Design review of a minibinder against a Sphingomonas DUF4177 domain-containing protein

The target is a DUF4177 domain-containing protein from Sphingomonas, possibly a single domain of it.

Target sequence: MIRWEYKVASFAANAAKPDWDNQELKGCNLEEGLRELGYKGWELVSAGPVNIASKTESTVLIFKRPRN

Starting binder sequence: SVIFDASADKLSKEQAEKLGELLEEAAKEGKFPPDAVEEFRKKMNDPDINPKAFLLLFAQLADKVAEKEGEDVDEVLRKNHSTFQKFLDILSS

In silico complex, binder last:
């Protein structure tokens, strides 16, 4: 039985620069960030739009990865 | 981070109440295990709960449902997409 770990991330395309809520992905556009996460084994399982705290619209992304 | 660090570091009391009501409603429909609903109530009492922690809990709820039903978590999330969208709407409020 595969055990999964999960990650929640968000990405704002409409900011002055592409911006992730993850320091490791700072400066990445969407494709680059998804590639970096994919390289580390993260598979996207859900995504949706949010507009938190008067910020420009962002995308929340939920990922899964096999644990051990 | 810009998206989850700013003025949304904590859920507002109104957001937490709305998220709790939505989770309770889904639980009454048999969508989530009772122990997961109890865990949610405990988390709503945490003064430091934030949107990212809530969504991680939702992913973990989906994982528990997937294990119980013998499904992939992807399928559980797809079946509950309307609930997920409602969570995001509340988090955007």
């Amino acid at each position: 039985m595969i055990r999964w770990e999960y990650k929640v991330a968000s990405f704002a395309a409409n900011a002055a620069k592409p911006d992730w809520d993850n320091q490791e992905l700072k400066g990445c556009n969407l494709e680059e960030g998804l590639r970096e996460l994919g390289y580390k084994g993260w598979e996207l399982v859900s995504a949706g739009p949010v507009n938190i705290a008067s910020k420009t619209e962002s995308t929340v992304l939920i990922f899964k990865r096999p644990r051990n | 981070s810009v998206i989850f660090d700013a003025s949304a570091d904590k859920l507002s009391k109104e957001q937490a109440e709305k998220l709790g009501e939505l989770l309770e409603e889904a639980a009454k429909e048999g969508k989530f295990p009772p122990d997961a609903v109890e865990e949610f109530r405990k988390k709503m009492n945490d003064p430091d709960i934030n949107p990212k922690a809530f969504l991680l809990l939702f992913a973990q709820l989906a994982d528990k449902v997937a294990e119980k039903e013998g499904e992939d978590v992807d399928e559980v999330l797809r079946k509950n997409h309307s609930t997920f969208q409602k969570f995001l709407d509340i988090l955007s409020s």

All structures and outcomes here are computed rather than measured, with each effect judged by a score for the predicted interface.

The first step edits the binder with I3P, S7M and V73Q, and the modelled interface deteriorates sharply. In the starting design, loop residue Ile3 lies against the target's Ser10, Ala12 and Ser58, Val73 in helix 4 meets target Tyr6 and Lys64, and Ser7 has no regular partner. The variant cannot be placed reliably. Stiffening the loop or making position 73 polar could be responsible, but the edits cannot be separated.

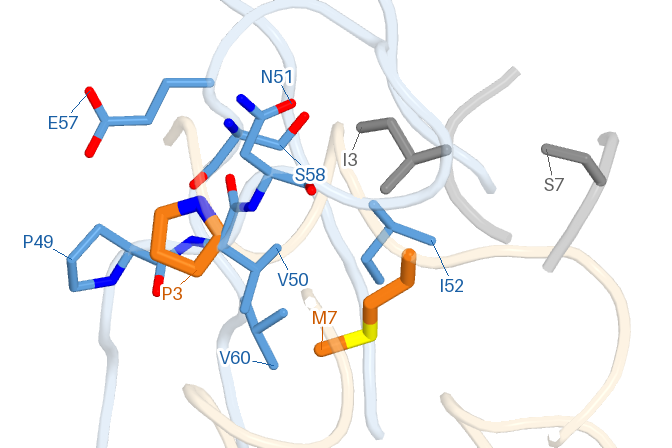
I3P and S7M overlaid on the earlier pose near target Val50, Ile52 and Ser58, with old side chains gray, new ones orange and target residues blue. Dashes in these pictures mark polar contacts in a single prediction; a bond that most other predictions lack is treated as absent in the text.

The next step, L91Q in helix 4, is far inferior by the score. Binder Leu91 has no consistent contact with the target, yet with glutamine the model finds no dependable binding arrangement. Contacts do not explain this, though a nonpolar side chain here may support the binder's own fold.

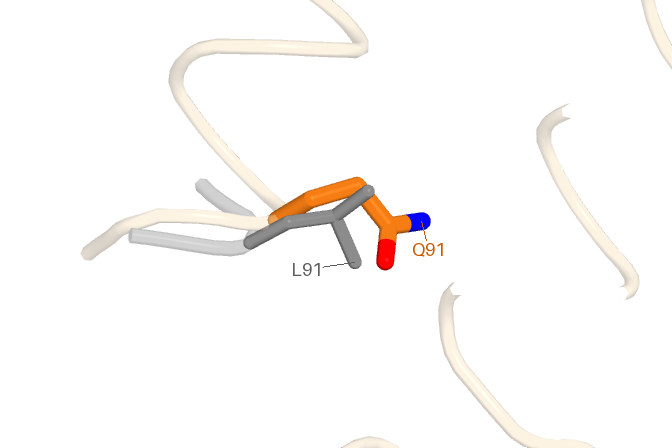
L91Q, with no target residue near enough to be drawn.

With A6P, D63N and S92R, the modelled interface deteriorates greatly and the binder's placement becomes uncertain. Binder Asp63 in helix 3 hydrogen-bonds to target Tyr6, and Ser92 in helix 4 bonds to the backbone of target Asn51. Asparagine is a weaker acceptor and arginine is far longer than serine, so either bond might suffer. Proline also constrains the loop at position 6, which has no steady partner.

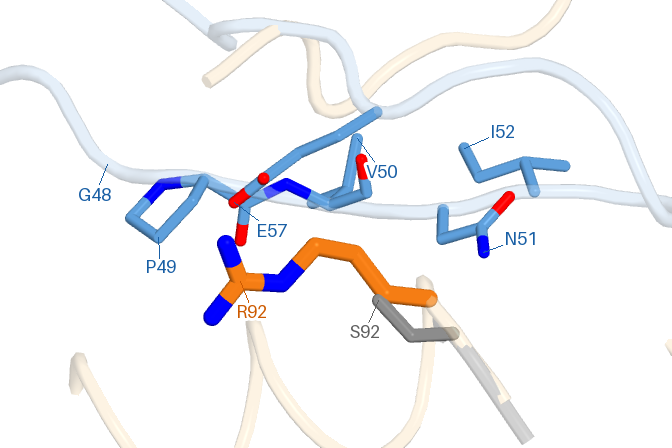
S92R overlaid on the earlier pose near target Val50, Asn51 and Ile52.

Combining A6L, K52E and L56M gives a design that is much inferior by the score. In helix 3, Lys52 touches target Val8 and forms a salt bridge with target Asp21, while Leu56 rests on target Tyr6. The step reverses that charge, makes the neighbouring contact more flexible and enlarges loop residue 6. No reliable complex emerges, so the loss cannot be pinned on the salt bridge.

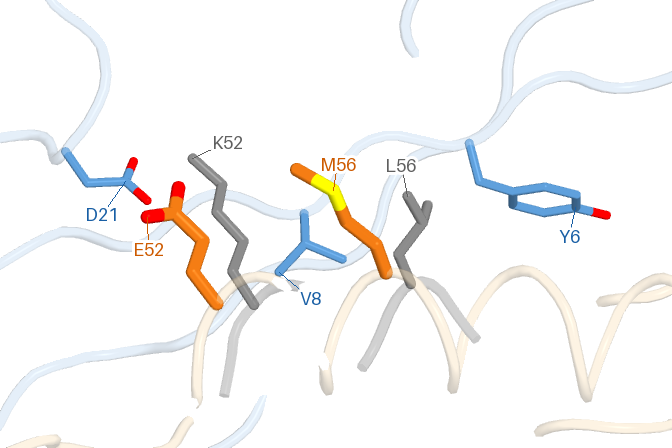
L56M and K52E overlaid on the earlier pose beside target Tyr6, Val8 and Asp21.

L56W comes next, and the modelled interface deteriorates steeply. Binder leucine fits against target Tyr6, whereas the tryptophan variant has no trustworthy placement. The large, rigid ring is probably more than the space between helix 3 and the target's strand can hold.

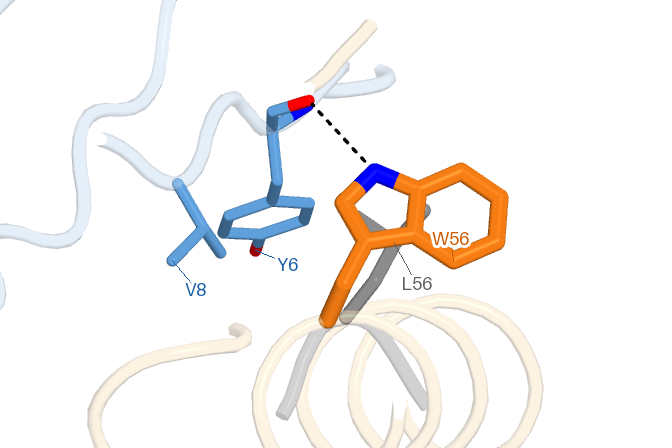
L56W beside target Tyr6 and Val8.

The edit S7N is far inferior by the score. Ser7 sits in the binder's opening loop without a lasting target contact, and swapping it for another small polar residue leaves the model unsure of the whole complex. An effect on loop shape is possible, but the contacts offer no explanation.

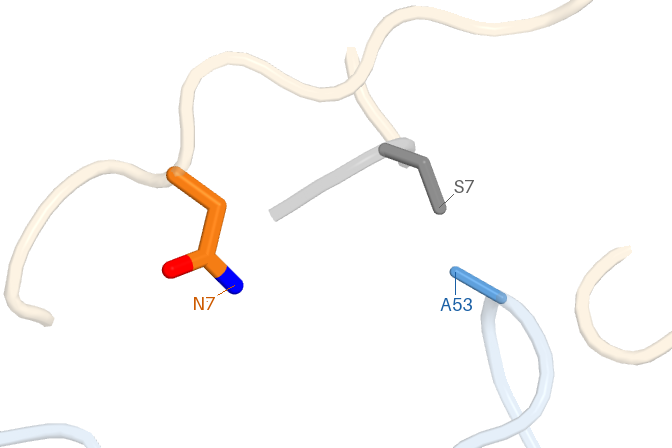
S7N overlaid on the earlier pose near target Ala53.

When L56A, L88K and S92A go in together, the modelled interface deteriorates heavily, with no settled position for the binder. Alanine shortens the side chain that reaches target Tyr6 and removes the Ser92 hydroxyl near target Asn51. Lysine puts a charge where Leu88, in helix 4, covers target Gly48 and Val60. Each is a plausible cost.

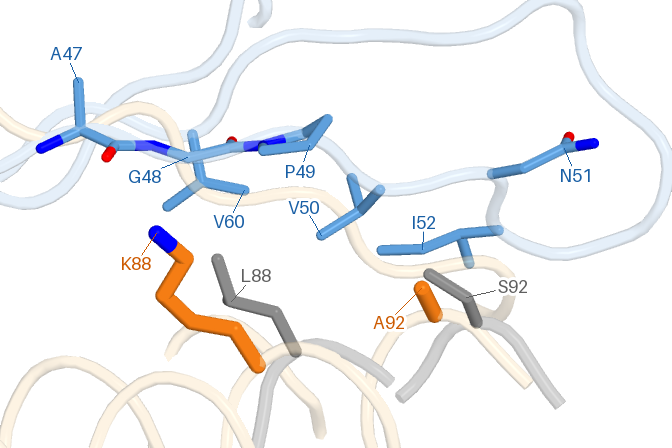
L88K and S92A overlaid on the earlier pose near target Gly48, Asn51 and Val60.

The following step is V73F, which proves much inferior by the score. Binder Val73 nestles against target Tyr6 and Lys64, and with phenylalanine the complex is no longer predicted with confidence. Since both residues are nonpolar, size or shape is the likely problem.

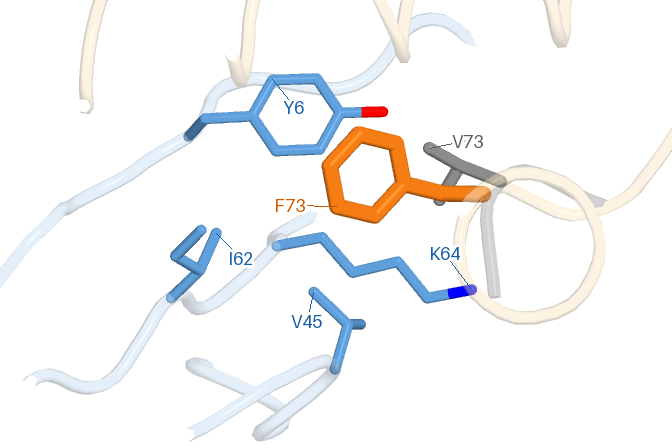
V73F among target Tyr6, Val45, Ile62 and Lys64.

With D9Y, F58Y and D74S, the modelled interface improves, and this becomes the best design so far. Binder Asp9 had no regular partner, but Tyr9 reaches from the loop to target Ile52, Ala53 and Lys55, hydrogen-bonding to the lysine. Position 58 in helix 3 makes no steady contact with either ring.

In helix 4, Asp74 touched target Val45 and paired with target Lys64, but also sat near the like charge of target Glu43. Ser74 only grazes these residues, and binder Asp72 takes over the salt bridge. Binder Pro51 also meets target Ile52. Both the added aromatic contact and the relief of repulsion could help, though no edit is isolated. All three are carried forward.

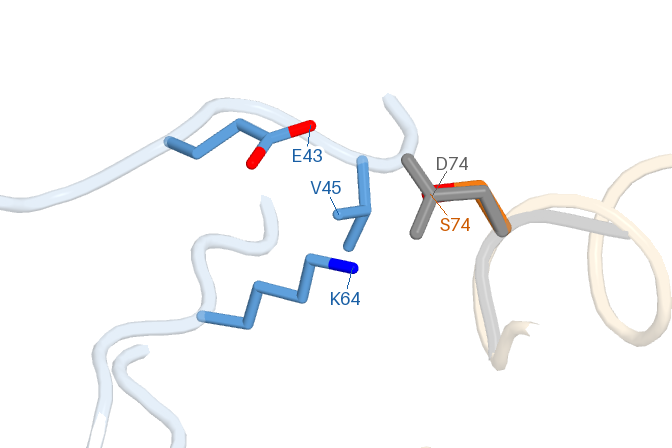
D74S beside target Glu43, Val45 and Lys64.

Adding E38K, P51L and L91I leaves the score about level, so the edits are not kept. Position 38 in helix 2 engages the target with neither charge. In helix 3, Leu51 gives up proline's contact with target Ile52, while Ile91 reaches target Val50, where leucine only brushed target Asn51 and Ile52. Gains and losses may cancel. Unlike glutamine, isoleucine keeps position 91 nonpolar, which may be why it is tolerated.

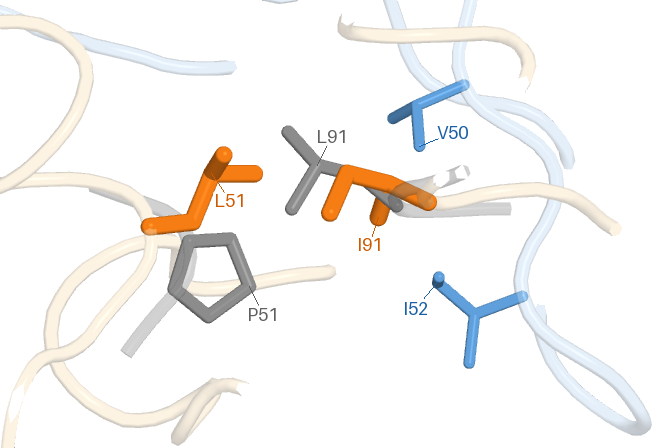
L91I and P51L near target Val50 and Ile52.

The edit V73I makes the modelled interface deteriorate markedly. Binder Ile73 still touches target Tyr6 but trades target Lys64 for Val45, and farther along helix 4, Phe84 loses target Ser46. One extra methylene may be enough to nudge the helix. Together with the phenylalanine result, this suggests very little spare room.

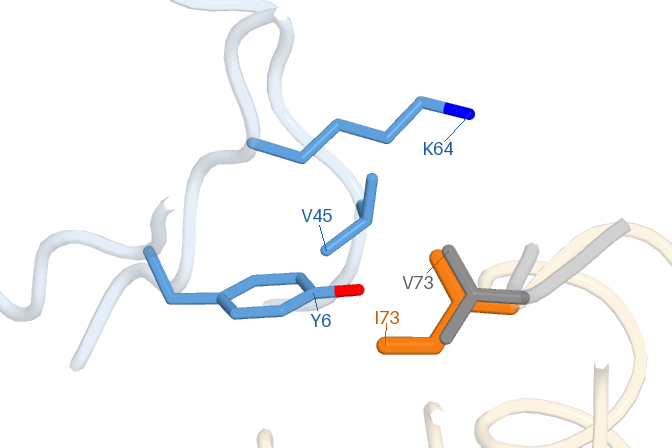
V73I among target Tyr6, Val45 and Lys64.

P51I makes no appreciable difference to the score and is set aside. Binder Ile51 only skims target Ile52, which proline contacted more fully. Elsewhere, binder Ser74 gains a hydrogen bond to target Lys64 and Leu88 reaches target Val60, while Tyr9 loses target Ala53. As with leucine here, the proline's contact appears dispensable.

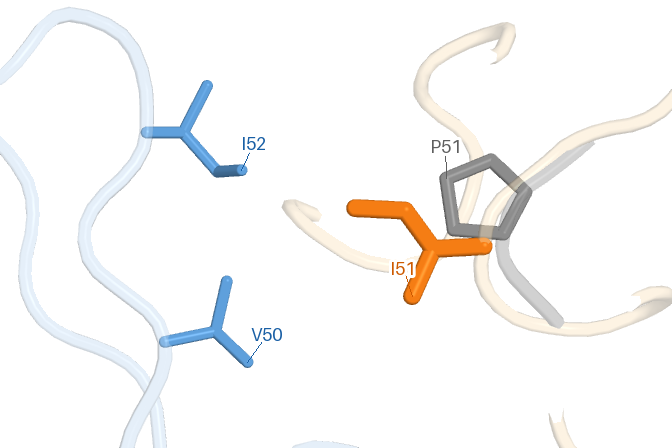
P51I near target Val50 and Ile52.

A step in helix 3 combines K52I, L55I and D63N, and the result is far inferior by the score. It removes the charge paired with target Asp21, reshapes the side chain against target Val8 and Val60, and alters the hydrogen-bond partner of target Tyr6. The model cannot position this variant reliably. D63N has now appeared in two large losses, though never alone.

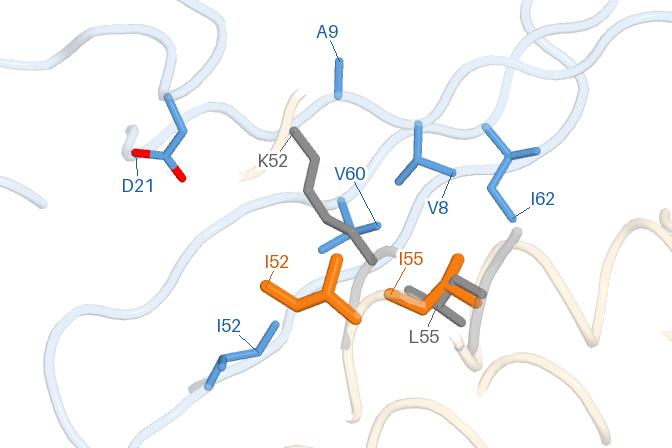
L55I and K52I near target Val8, Asp21, Val60 and Ile62.

After K52E, D89Q and L91V, the modelled interface holds roughly steady, and the best design so far stands. Binder Glu52 loses the salt bridge to target Asp21 and has only a faint contact with target Val8. Gln89 and Val91 in helix 4 have no regular partners. Binder Val2 picks up target Ile52 as Tyr9 and Pro51 release it, and Ile3 gains target Asp19 and Trp20. The salt bridge therefore seems optional in this setting, perhaps because the loop compensates.

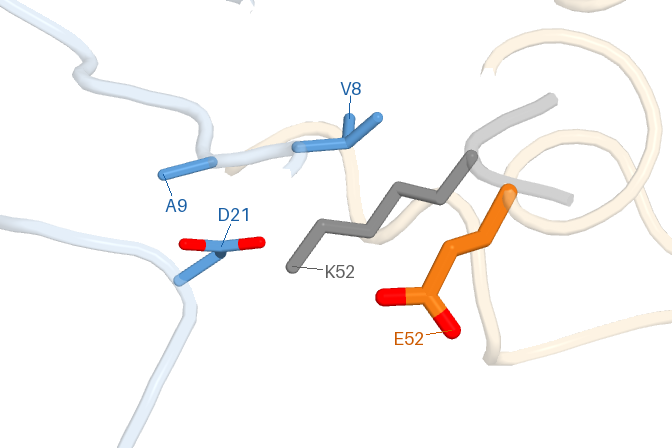
K52E beside target Val8, Ala9 and Asp21.

The edits K52Y, V73A and L88F cause the modelled interface to deteriorate severely, leaving no credible placement. Tyrosine replaces the binder's lysine beside target Val8 and Asp21, alanine reduces the side chain against target Tyr6 and Lys64, and phenylalanine adds bulk over target Gly48 and Pro49. Given its earlier sensitivity, position 73 is a suspect, but either new ring could also crowd the interface.

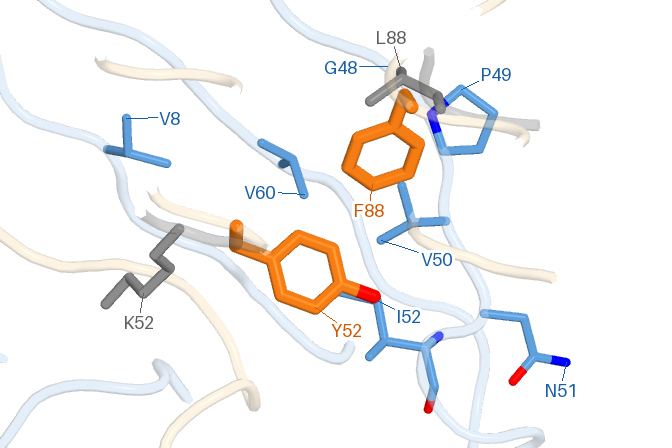
L88F and K52Y overlaid on the earlier pose near target Val8, Gly48 and Pro49.

D5S, in the opening loop, is superior by the score and is carried forward in the new best design so far. Neither Asp5 nor Ser5 holds a steady target contact, but the binder shifts. Its Ile3 gains target Val50, and Val73 and Ser74 settle against target Val45. Meanwhile, Phe4 and Tyr9 leave target Ile52, and Tyr9 also leaves target Ala53. The benefit is probably indirect, through a change in loop shape or the removal of a negative charge in the vicinity of target Asp21.

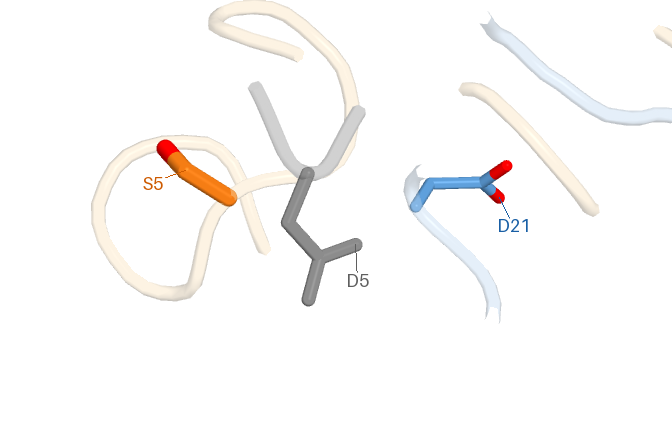
D5S with target Asp21.

With E17K, K52E and L77F, the score is essentially unchanged, and the edits are dropped. Position 17 in helix 1 has no steady target contact before or after, and Glu52 again forfeits the bridge to target Asp21. In helix 4, Leu77 touches target Val45 and Ser46, whereas Phe77 spans target Tyr6, Val45 and Ile62. Binder Val73 loses Tyr6 and Val45, and Asp72 loses its bridge to target Lys64. The larger ring seems to take over its neighbour's contacts without a net gain.

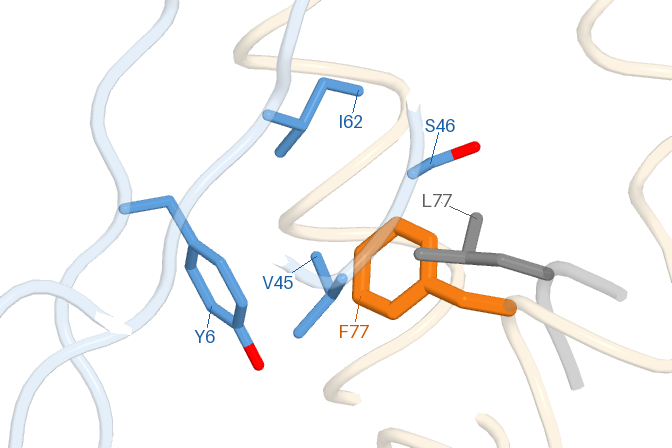
L77F among target Tyr6, Val45, Ser46 and Ile62.

The step with L55I, L56M and Q85A is much inferior by the score. Binder Ile55 keeps target Val8 and adds Val60 and Ile62, while Met56 retains leucine's contacts with target Tyr6, Lys7 and Val8. In helix 4, Ala85 loses glutamine's contact with target Pro49, including a backbone hydrogen bond, and Phe84 loses target Ala47. Those losses may outweigh the added contacts, although L55I and L56M each appeared in an earlier large loss and cannot be cleared.

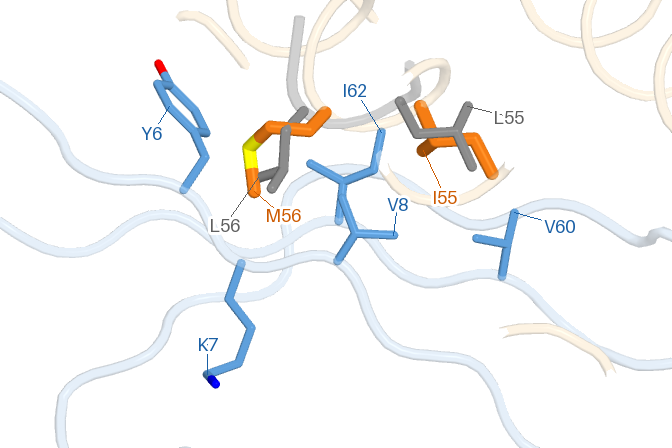
L56M and L55I beside target Tyr6, Lys7, Val8, Val60 and Ile62.

The best design overall carries D5S, D9Y, F58Y and D74S. It is far superior to the start by the score, and its interface is predicted with confidence.

Final binder sequence: SVIFSASAYKLSKEQAEKLGELLEEAAKEGKFPPDAVEEFRKKMNDPDINPKAFLLLYAQLADKVAEKEGEDVSEVLRKNHSTFQKFLDILSS

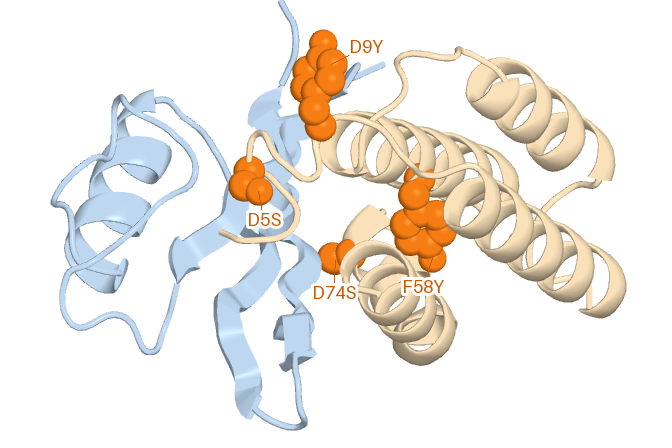
The whole final complex, with the target pale blue, the binder pale orange and side chains that differ from the start as orange spheres.

For this target, the predictions favor closely fitted nonpolar side chains across its strands. From the binder's opening loop, Val2 meets target Ile52, Ile3 meets Val50, and Phe4 covers a patch including Val8 and Val60. From helix 3, Leu55, Leu56 and Ala59 cover target Tyr6 to Val8. From helix 4, Val73 and Leu77 lie on target Val45, Phe84 on Ala47 and Ile62, and Leu88 on Gly48 and Val60. The clearest size limits are at binder position 73, where valine is preferred to isoleucine or phenylalanine, and at 56, where leucine is preferred to tryptophan.

The modelled polar contacts pair binder Asp63 with target Tyr6, Asp72 with target Lys64, Ser1 with target Ser10, and His81 and Gln85 with the target backbone at Ala47 and Pro49. These are sensible to retain, although none is tested alone. The bridge from binder Lys52 to target Asp21 appears negotiable, as does the proline at binder position 51.

The predictions also favor serine over aspartate at binder position 5, and perhaps at 74, near target Glu43. The tyrosines at 9 and 58 arrive with Ser74, but neither is among the final interface contacts. Avoid glutamine at binder position 91 and asparagine at 7, since even residues without a steady target contact can decide whether a complex is predicted.